User: The target is a bacteriophage T5 Orf172 DNA-binding domain-containing protein from Pyruvatibacter mobilis. Where does this 94-residue minibinder sit on it?

Target: MTSDATGLRPTDNPAAGYVYLVKNPAWPGMVKVGSAADYEQRCRKYQTGDPYRAYEVIGALPFSDRLAAESAVLHELRDHHVSGEWFQVSEGRALHVLQTAPWEVLNELSTPPSD

Starting binder: SPSSYSERYVKLVDEIVDLLSDVNQLADHIEARPDGGYGDQLREAEELLAEAERKFAELKAVGNEEGKVSRRVVRRIEARIEEARRRIEAARAR

Here is the predicted structure of the unmutated complex.
């Protein structure tokens, strides 16, 4: 699914791209949330800073507005926040949030403002 | 459509977001160290934020020149810059 859109997206929305989840055994039980136009390139950069090269992508999904989608995921996980974009949650829970939370926000963004 | 947002505009958005992600990662590390010892990381975060701010100014200028601006993207980047700035200022005050 996501591999056919790597590095390419419509220019109609300059924030189009991926929200992704990574883990690293150095921080057990935690998941990091991030966004990028090319998440594979971004995750390779993480590995450059890790001498054990232990970062692993748990999942990634494309969104028409990755900034809004990322914010929705961060907000939904906020009670599990540890530091920055790291959350003490299971991989399954984080994946569920990635699959569900952005749709509510992106649907709201397509609705005219109440004011 | 090739007349929507230019490749230059889209590239600037990507670069700014990536820089702010790097700043956020440094800020996470700094905030986890209440005892100090983060002067190099703070300096690096300040440099990356300044670069993101410079590119954000360029993004706005390019959008005006091209007559095509995403207000939503601009507001989201602005909010992320403000939050990054707040985190760096808090770290500097410790």
């Amino acid at each position: 699914m996501t591999s056919d859109a790597t590095g390419l997206r419509p220019t109609d929305n300059p924030a189009a791209g991926y929200v992704y989840l990574v883990k690293n055994p150095a921080w057990p039980g935690m998941v990091k949330v991030g966004s990028a136009a090319d998440y594979e390139q971004r995750c390779r950069k993480y590995q450059t800073g890790d001498p054990y090269r232990a970062y692993e992508v748990i999942g990634a999904l494309p969104f028409s507005d990755r900034l809004a989608a990322e914010s929705a995921v961060l907000h939904e996980l906020r009670d599990h926040h540890v530091s920055g974009e790291w959350f003490q949650v299971s991989e399954g829970r984080a994946l569920h949030v990635l699959q569900t939370a952005p749709w509510e926000v992106l649907n709201e963004l397509s609705t005219p403002p109440s004011d | 459509s090739p007349s929507s947002y230019s490749e230059r505009y889209v590239k600037l958005v990507d670069e700014i977001v990536d820089l702010l992600s790097d700043v956020n990662q440094l800020a996470d590390h700094i905030e986890a160290r209440p005892d100090g010892g983060y002067g190099d990381q703070l300096r690096e975060a300040e440099e990356l934020l300044a670069e993101a701010e410079r590119k954000f100014a360029e993004l706005k200028a390019v959008g005006n020149e091209e007559g095509k601006v995403s207000r939503r993207v601009v507001r989201r980047i602005e909010a992320r810059i403000e939050e990054a700035r707040r985190r760096i200022e808090a770290a500097r005050a410790r």

Advisor: Its first and third helices lie against the target's P14 loop, the helices bearing R42 and R66, and the loop around E85. Every structure and outcome here reflects a model's prediction of the interface rather than an experiment.

User: Each round modifies the current lead. What does R80A do?

Advisor: It is predicted to be harmless, and the starting design stays. In helix 3, R80 touches target L67, E70 and S71, while alanine holds nothing steadily. The binder settles differently, which may compensate.

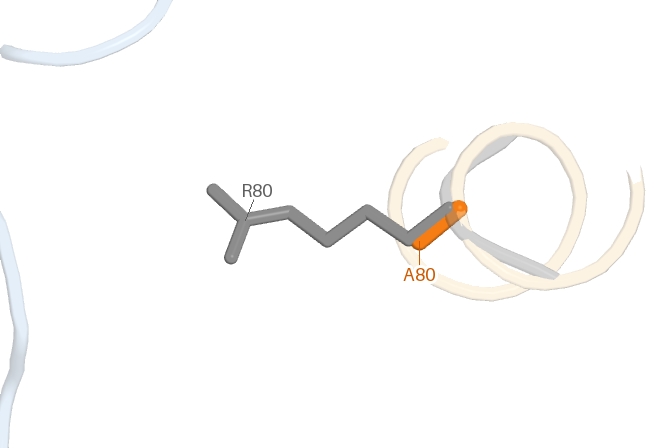
R80A is shown with the old binder overlaid on the new pose, old side chain gray and new orange; target residues, blue elsewhere, are too distant to draw. Only one of the repeated predictions is pictured each time, with dashes for its possible hydrogen bonds; the text counts only contacts that most of the models share.

User: What about V17D in helix 1?

Advisor: This swap is expected to enhance affinity and gives a new lead. Valine rests against target L67, whereas aspartate forms a salt bridge with target R66. The pose shifts, and binder D18 engages target R42. An acid seems well suited to this arginine-rich patch.

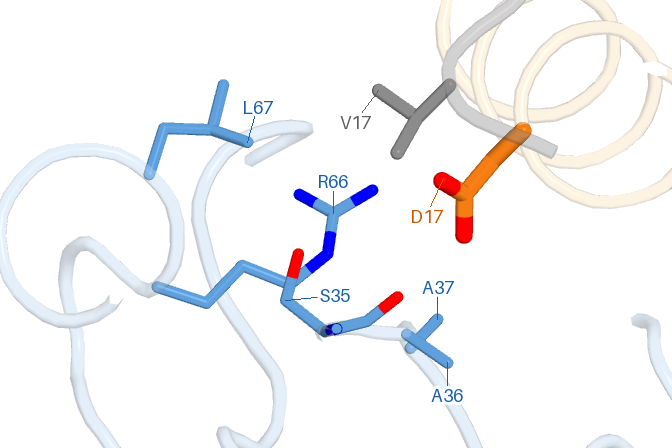
V17D is shown near target S35, R66 and L67.

User: Next, V10Y, R72H and R76I?

Advisor: The calculation disfavors them, so the lead stands. Tyrosine extends position 10's contact from target P14 along the neighboring loop. In helix 3, H72 has a hydrogen bond to target D65 in place of a salt bridge, and I76 keeps target L67 but loses E70. Lost charge pairing may outweigh the added packing, though no swap is isolated.

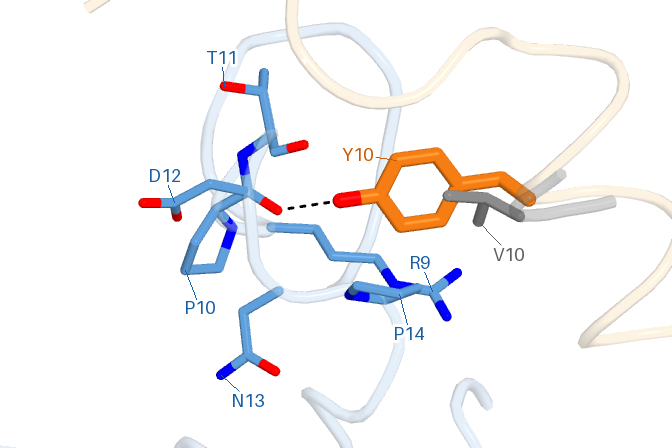
V10Y is shown along target R9 through P14.

User: And E7D, D18E and V73A?

Advisor: They are a predicted loss and are dropped. D7 newly touches target P14, but the small A73 releases P14 and L67. The longer E18 pairs with target K45, giving up the salt bridge and backbone hydrogen bond to target R42. The pose shifts too, so blame is hard to assign.

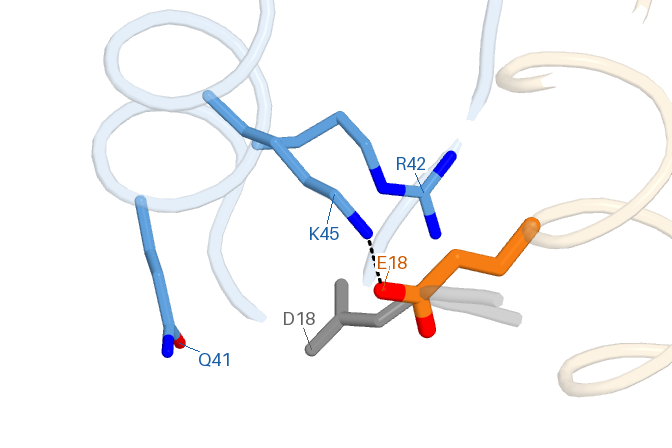
D18E is shown beside target Q41, R42 and K45.

User: How do S3N, D14N and Q25M fare?

Advisor: They are predicted to stabilize the complex, and all enter the lead. Position 3 has no lasting contact either way. N14 loses a salt bridge to target R9 and only grazes target A37 and R66. M25 gives up a hydrogen bond but still packs against target Y46 and G49, a surface that plausibly suits a nonpolar chain. Binder S4 and Y5 also engage target T11. No single swap can claim the credit.

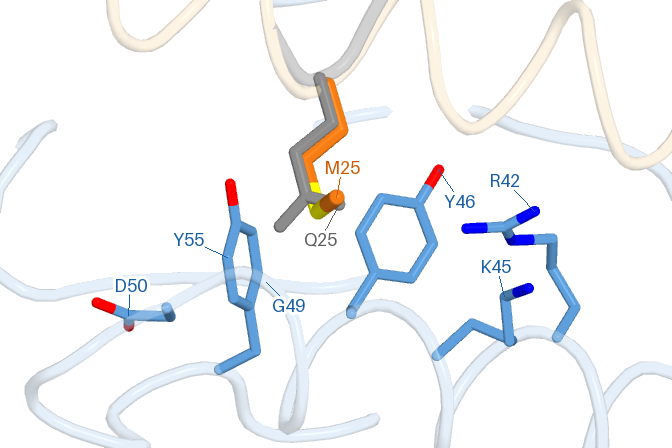
Q25M is shown near target Y46 and G49.

User: What happens with D17V, D18E and R87N?

Advisor: The predicted loss is large, and the lead is kept. V17 trades the salt bridge with target R66 for packing on L67, and E18 hardly reaches target R42. N87 loses only a faint touch on target G84. Releasing both arginines is the likely cost.

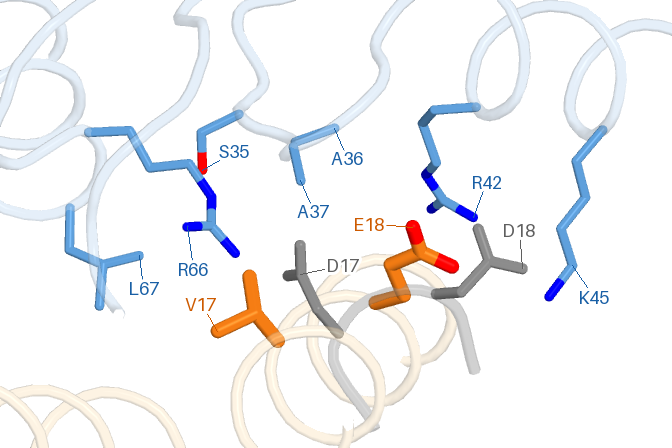
D17V and D18E are shown with target R42, K45, R66 and L67.

User: What of S6Y, N24R and D28N?

Advisor: These are predicted to be very harmful and are discarded. In the lead, S6 brushes target T11, N24 brushes target K32 and E85, and D28 binds target W27, K32 and W86. The variant cannot be placed reliably, so its contacts are unknown. Removing an acid and adding a base near that lysine could be unfavorable.

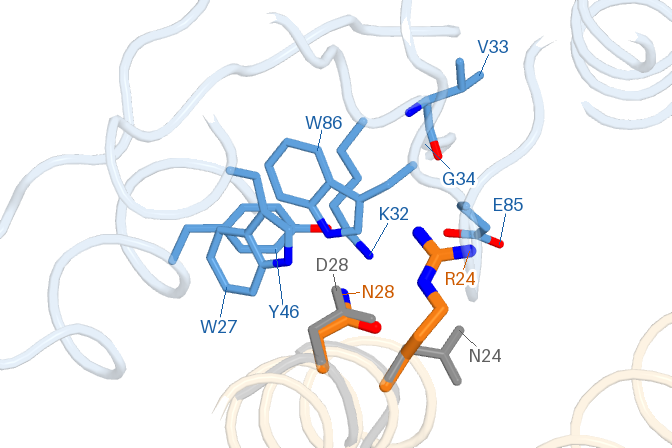
D28N and N24R are overlaid on the earlier pose, near target W27, K32, E85 and W86.

User: Suppose we take N14D, D17V and M25E?

Advisor: The calculation strongly disfavors that set, leaving the lead in place. D14 takes over target R66 as V17 turns to L67. E25 leaves target Y46 and G49 for K32, and in the shifted pose binder D18 loses its backbone hydrogen bond to target R42. Salt bridges from other positions apparently cannot replace these contacts.

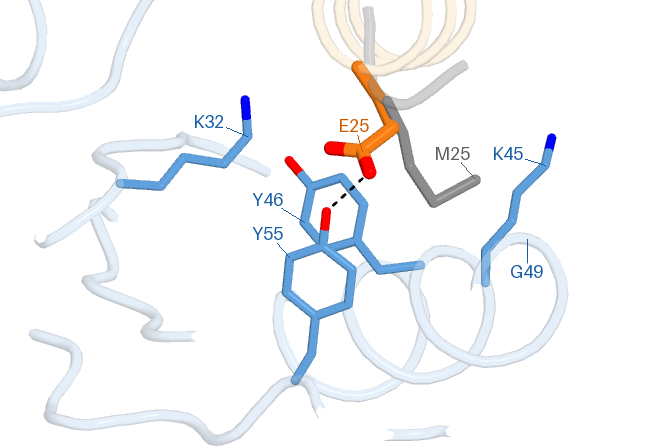
M25E is shown among target K32, Y46 and G49.

User: And Y5L, D17R and D18Q?

Advisor: They are expected to reduce affinity and are not kept. In the binder's opening loop, L5 loses tyrosine's hold on target T11, D12 and P14. R17 pairs with target E70 instead of R66, and neutral Q18 merely skims target R42. The binder adopts another pose, perhaps because several anchors go at once.

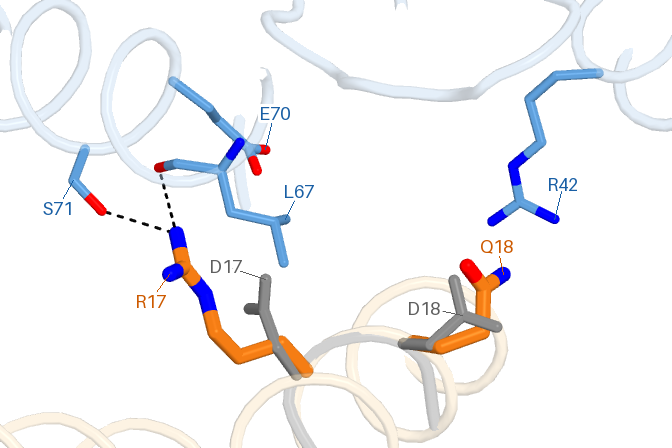
D17R and D18Q are shown near target R42, L67 and E70, with the old binder overlaid on the new pose.

User: What does Y5W do alone?

Advisor: It makes no appreciable predicted difference, so tyrosine stays. Tryptophan loses target D12 but preserves the backbone hydrogen bond to T11 and the packing on T11 and P14. Either aromatic ring seems able to cover this loop.

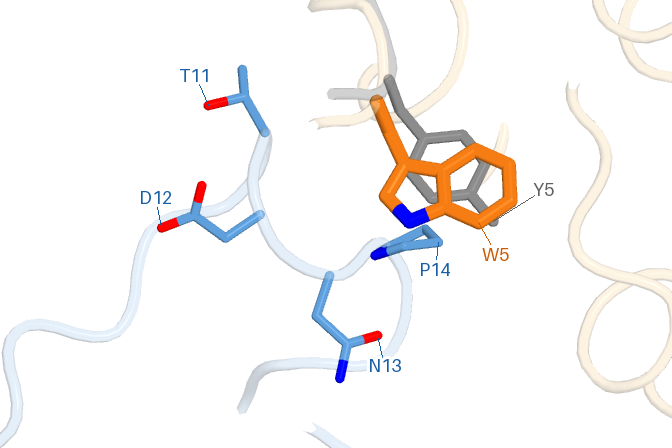
Y5W is shown against target T11 through P14.

User: How about V10A, D28E and V73P?

Advisor: They are predicted to destabilize the complex severely, and the lead holds. A10 exchanges target P10 and T11 for P14. E28 retains target W27 and W86 but loses the K32 salt bridge. P73 lets go of target P14, and proline may also distort helix 3. As the pose shifts, binder S4 and Y5 release target T11.

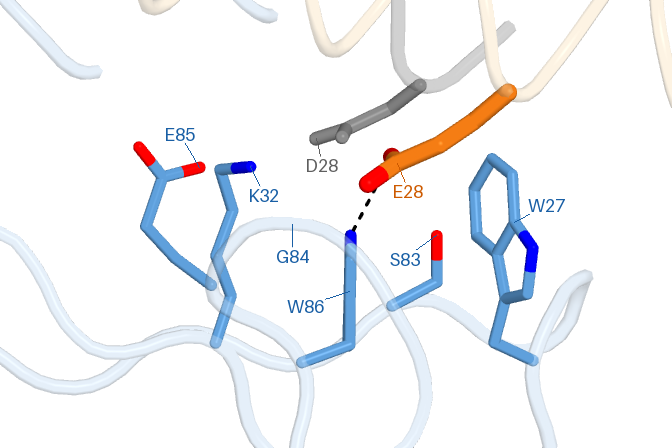
D28E is shown with target W27, K32 and W86.

User: What comes of R71P, R76I and R80K?

Advisor: This helix 3 set is predicted to be helpful and becomes the current lead. Position 71 makes no steady contact before or after. I76 keeps a nonpolar contact with target L67 while losing E70. K80 bridges target E70 and E85, where R80 had no stable partner in the previous lead. R76I also appears in an earlier losing set, so its effect may depend on lysine taking over E70.

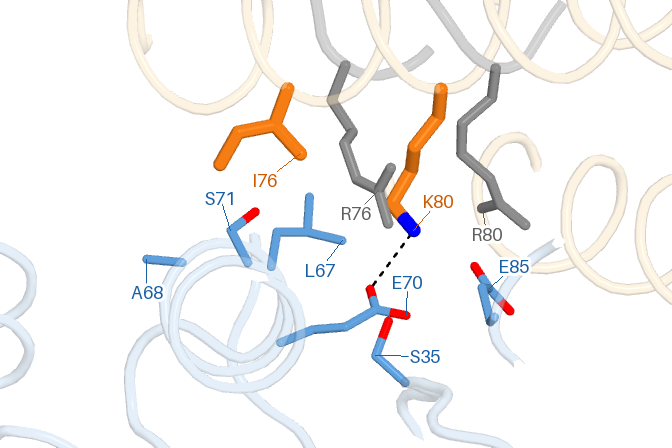
R76I and R80K are shown near target L67, E70 and E85.

User: Then K80I?

Advisor: That is a predicted loss, so lysine remains. Isoleucine cannot pair with target E70 or E85 and finds no other partner. The charge seems useful in this pose, although the starting design tolerates alanine here by repositioning.

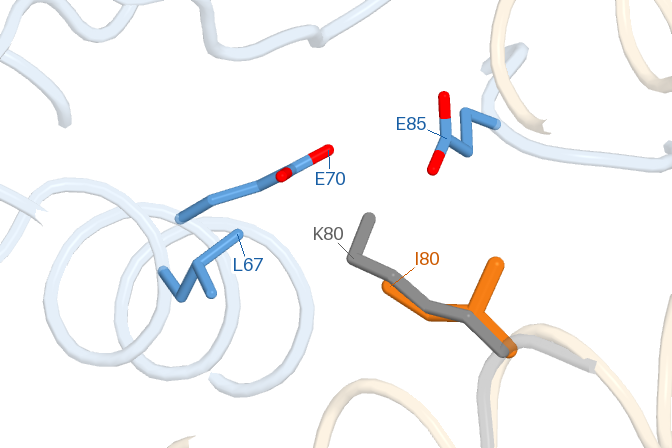
K80I is shown beside target L67, E70 and E85.

User: And V10A by itself?

Advisor: It is expected to reduce affinity, and valine stays. Valine spans target P10 and P14, while alanine reaches only P14. Its methyl group is probably too small to cover both proline rings.

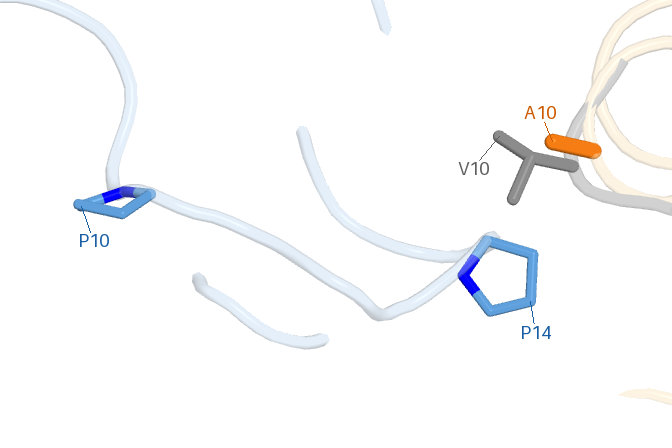
V10A is shown with target P10 and P14.

User: What about S21D in helix 1?

Advisor: The calculation disfavors it, and serine is retained. Serine simply nestles against target R42. Aspartate adds a salt bridge there and a hydrogen bond to target Y46, but sits close to target E85. That repulsion, along with binder D18 losing target K45, may outweigh the new bonds.

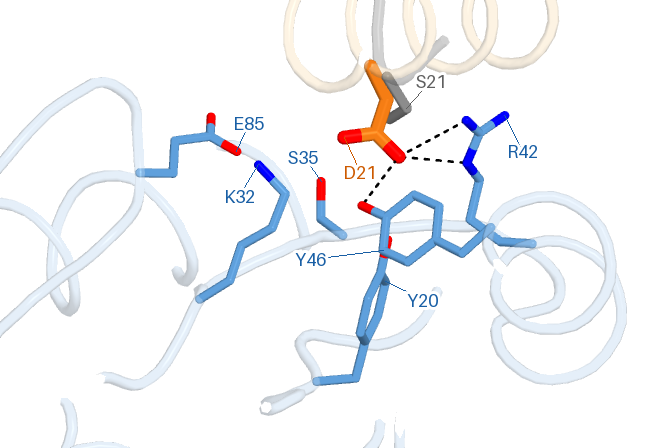
S21D is shown among target R42, Y46 and E85.

User: How do E7P, D18E and M25E turn out?

Advisor: They are predicted to be highly harmful and are set aside. P7 gains a faint touch on target T11 but could disturb helix 1. E18 keeps target R42 and loses K45. E25 pairs with R42 and stays on target Y46 but leaves G49. D18E and M25E each recur in losing sets, though neither is tested alone.

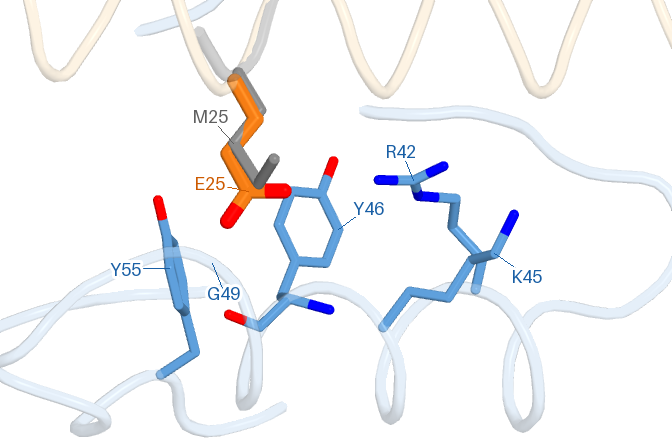
M25E is shown near target R42, Y46 and G49.

User: And V10P, V13M and S70Q?

Advisor: Together they are predicted to destabilize the complex, so the lead is unchanged. Proline at binder position 10 keeps target P14 but loses target P10, much as alanine does. M13 adds target A15 to its P14 contact, and loop position 70 only grazes P14 either way. Poorer fit or helix strain at position 10 may be responsible.

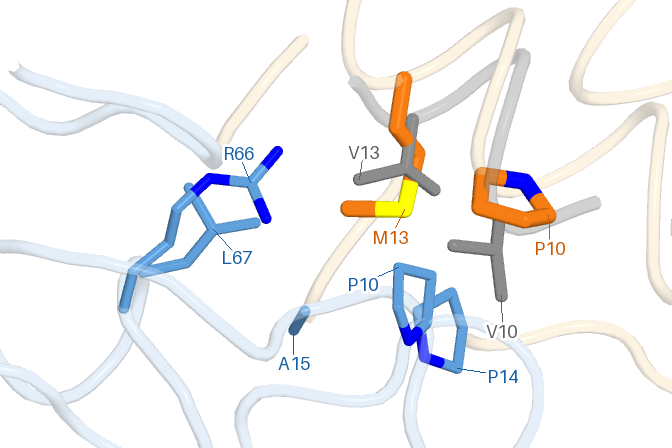
V13M and V10P are shown near target P10, P14 and A15.

User: What about Y5T, A32K and I77Y?

Advisor: They are a predicted loss and are not adopted. T5 loses tyrosine's contacts with target T11, N13 and P14. Binder K32 gains contact with target A26 and W27, and Y77 leans more fully on target L67. Those additions may not repay the missing aromatic ring.

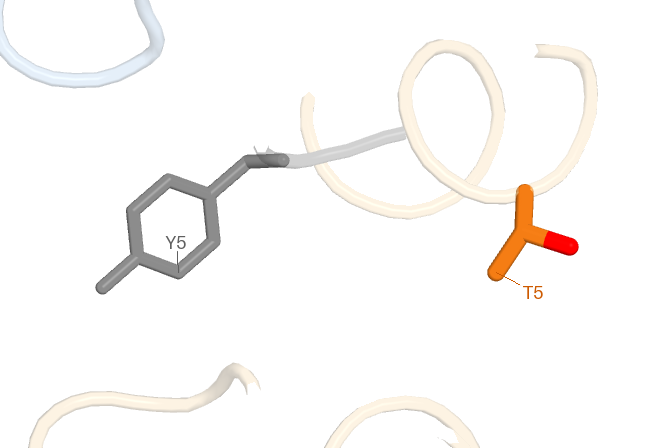
Y5T is shown with the old binder overlaid on the new pose and no target residue near enough to draw.

User: Which design comes out best overall?

Advisor: It is the one carrying S3N, D14N, V17D, Q25M, R71P, R76I and R80K. The calculation favors it far above the start and models its interface confidently.

Final binder: SPNSYSERYVKLVNEIDDLLSDVNMLADHIEARPDGGYGDQLREAEELLAEAERKFAELKAVGNEEGKVSPRVVRIIEAKIEEARRRIEAARAR

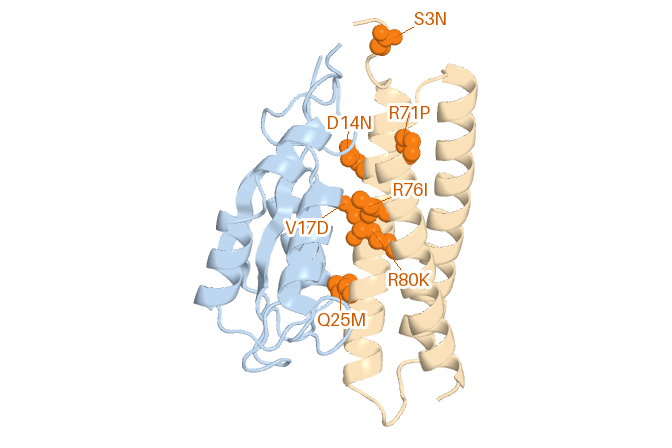
The whole final complex is shown with the target pale blue, the binder pale orange and the changed side chains as orange spheres.

User: So what does this target want from a binder?

Advisor: The predictions favor short acids along helix 1: D17 for target R66, D18 and D22 for target R42 and K45, and D28 for target K32. They also favor an aromatic at binder position 5 and valine at 10 against the target's proline-rich loop, and K80 between target E70 and E85. Single swaps support the choices at 10, 17 and 80 most directly. More tentatively, nonpolar chains suit the packing of binder M25 on target Y46 and G49, and of V73 and I76 on target L67.

The predictions disfavor aspartate at binder position 21, close to target E85, and alanine at 10. Judging from combined swaps, they also discourage lengthening or neutralizing D18 and D28, an acid at 25, a nonaromatic residue at 5, and proline at 7, 10 or 73.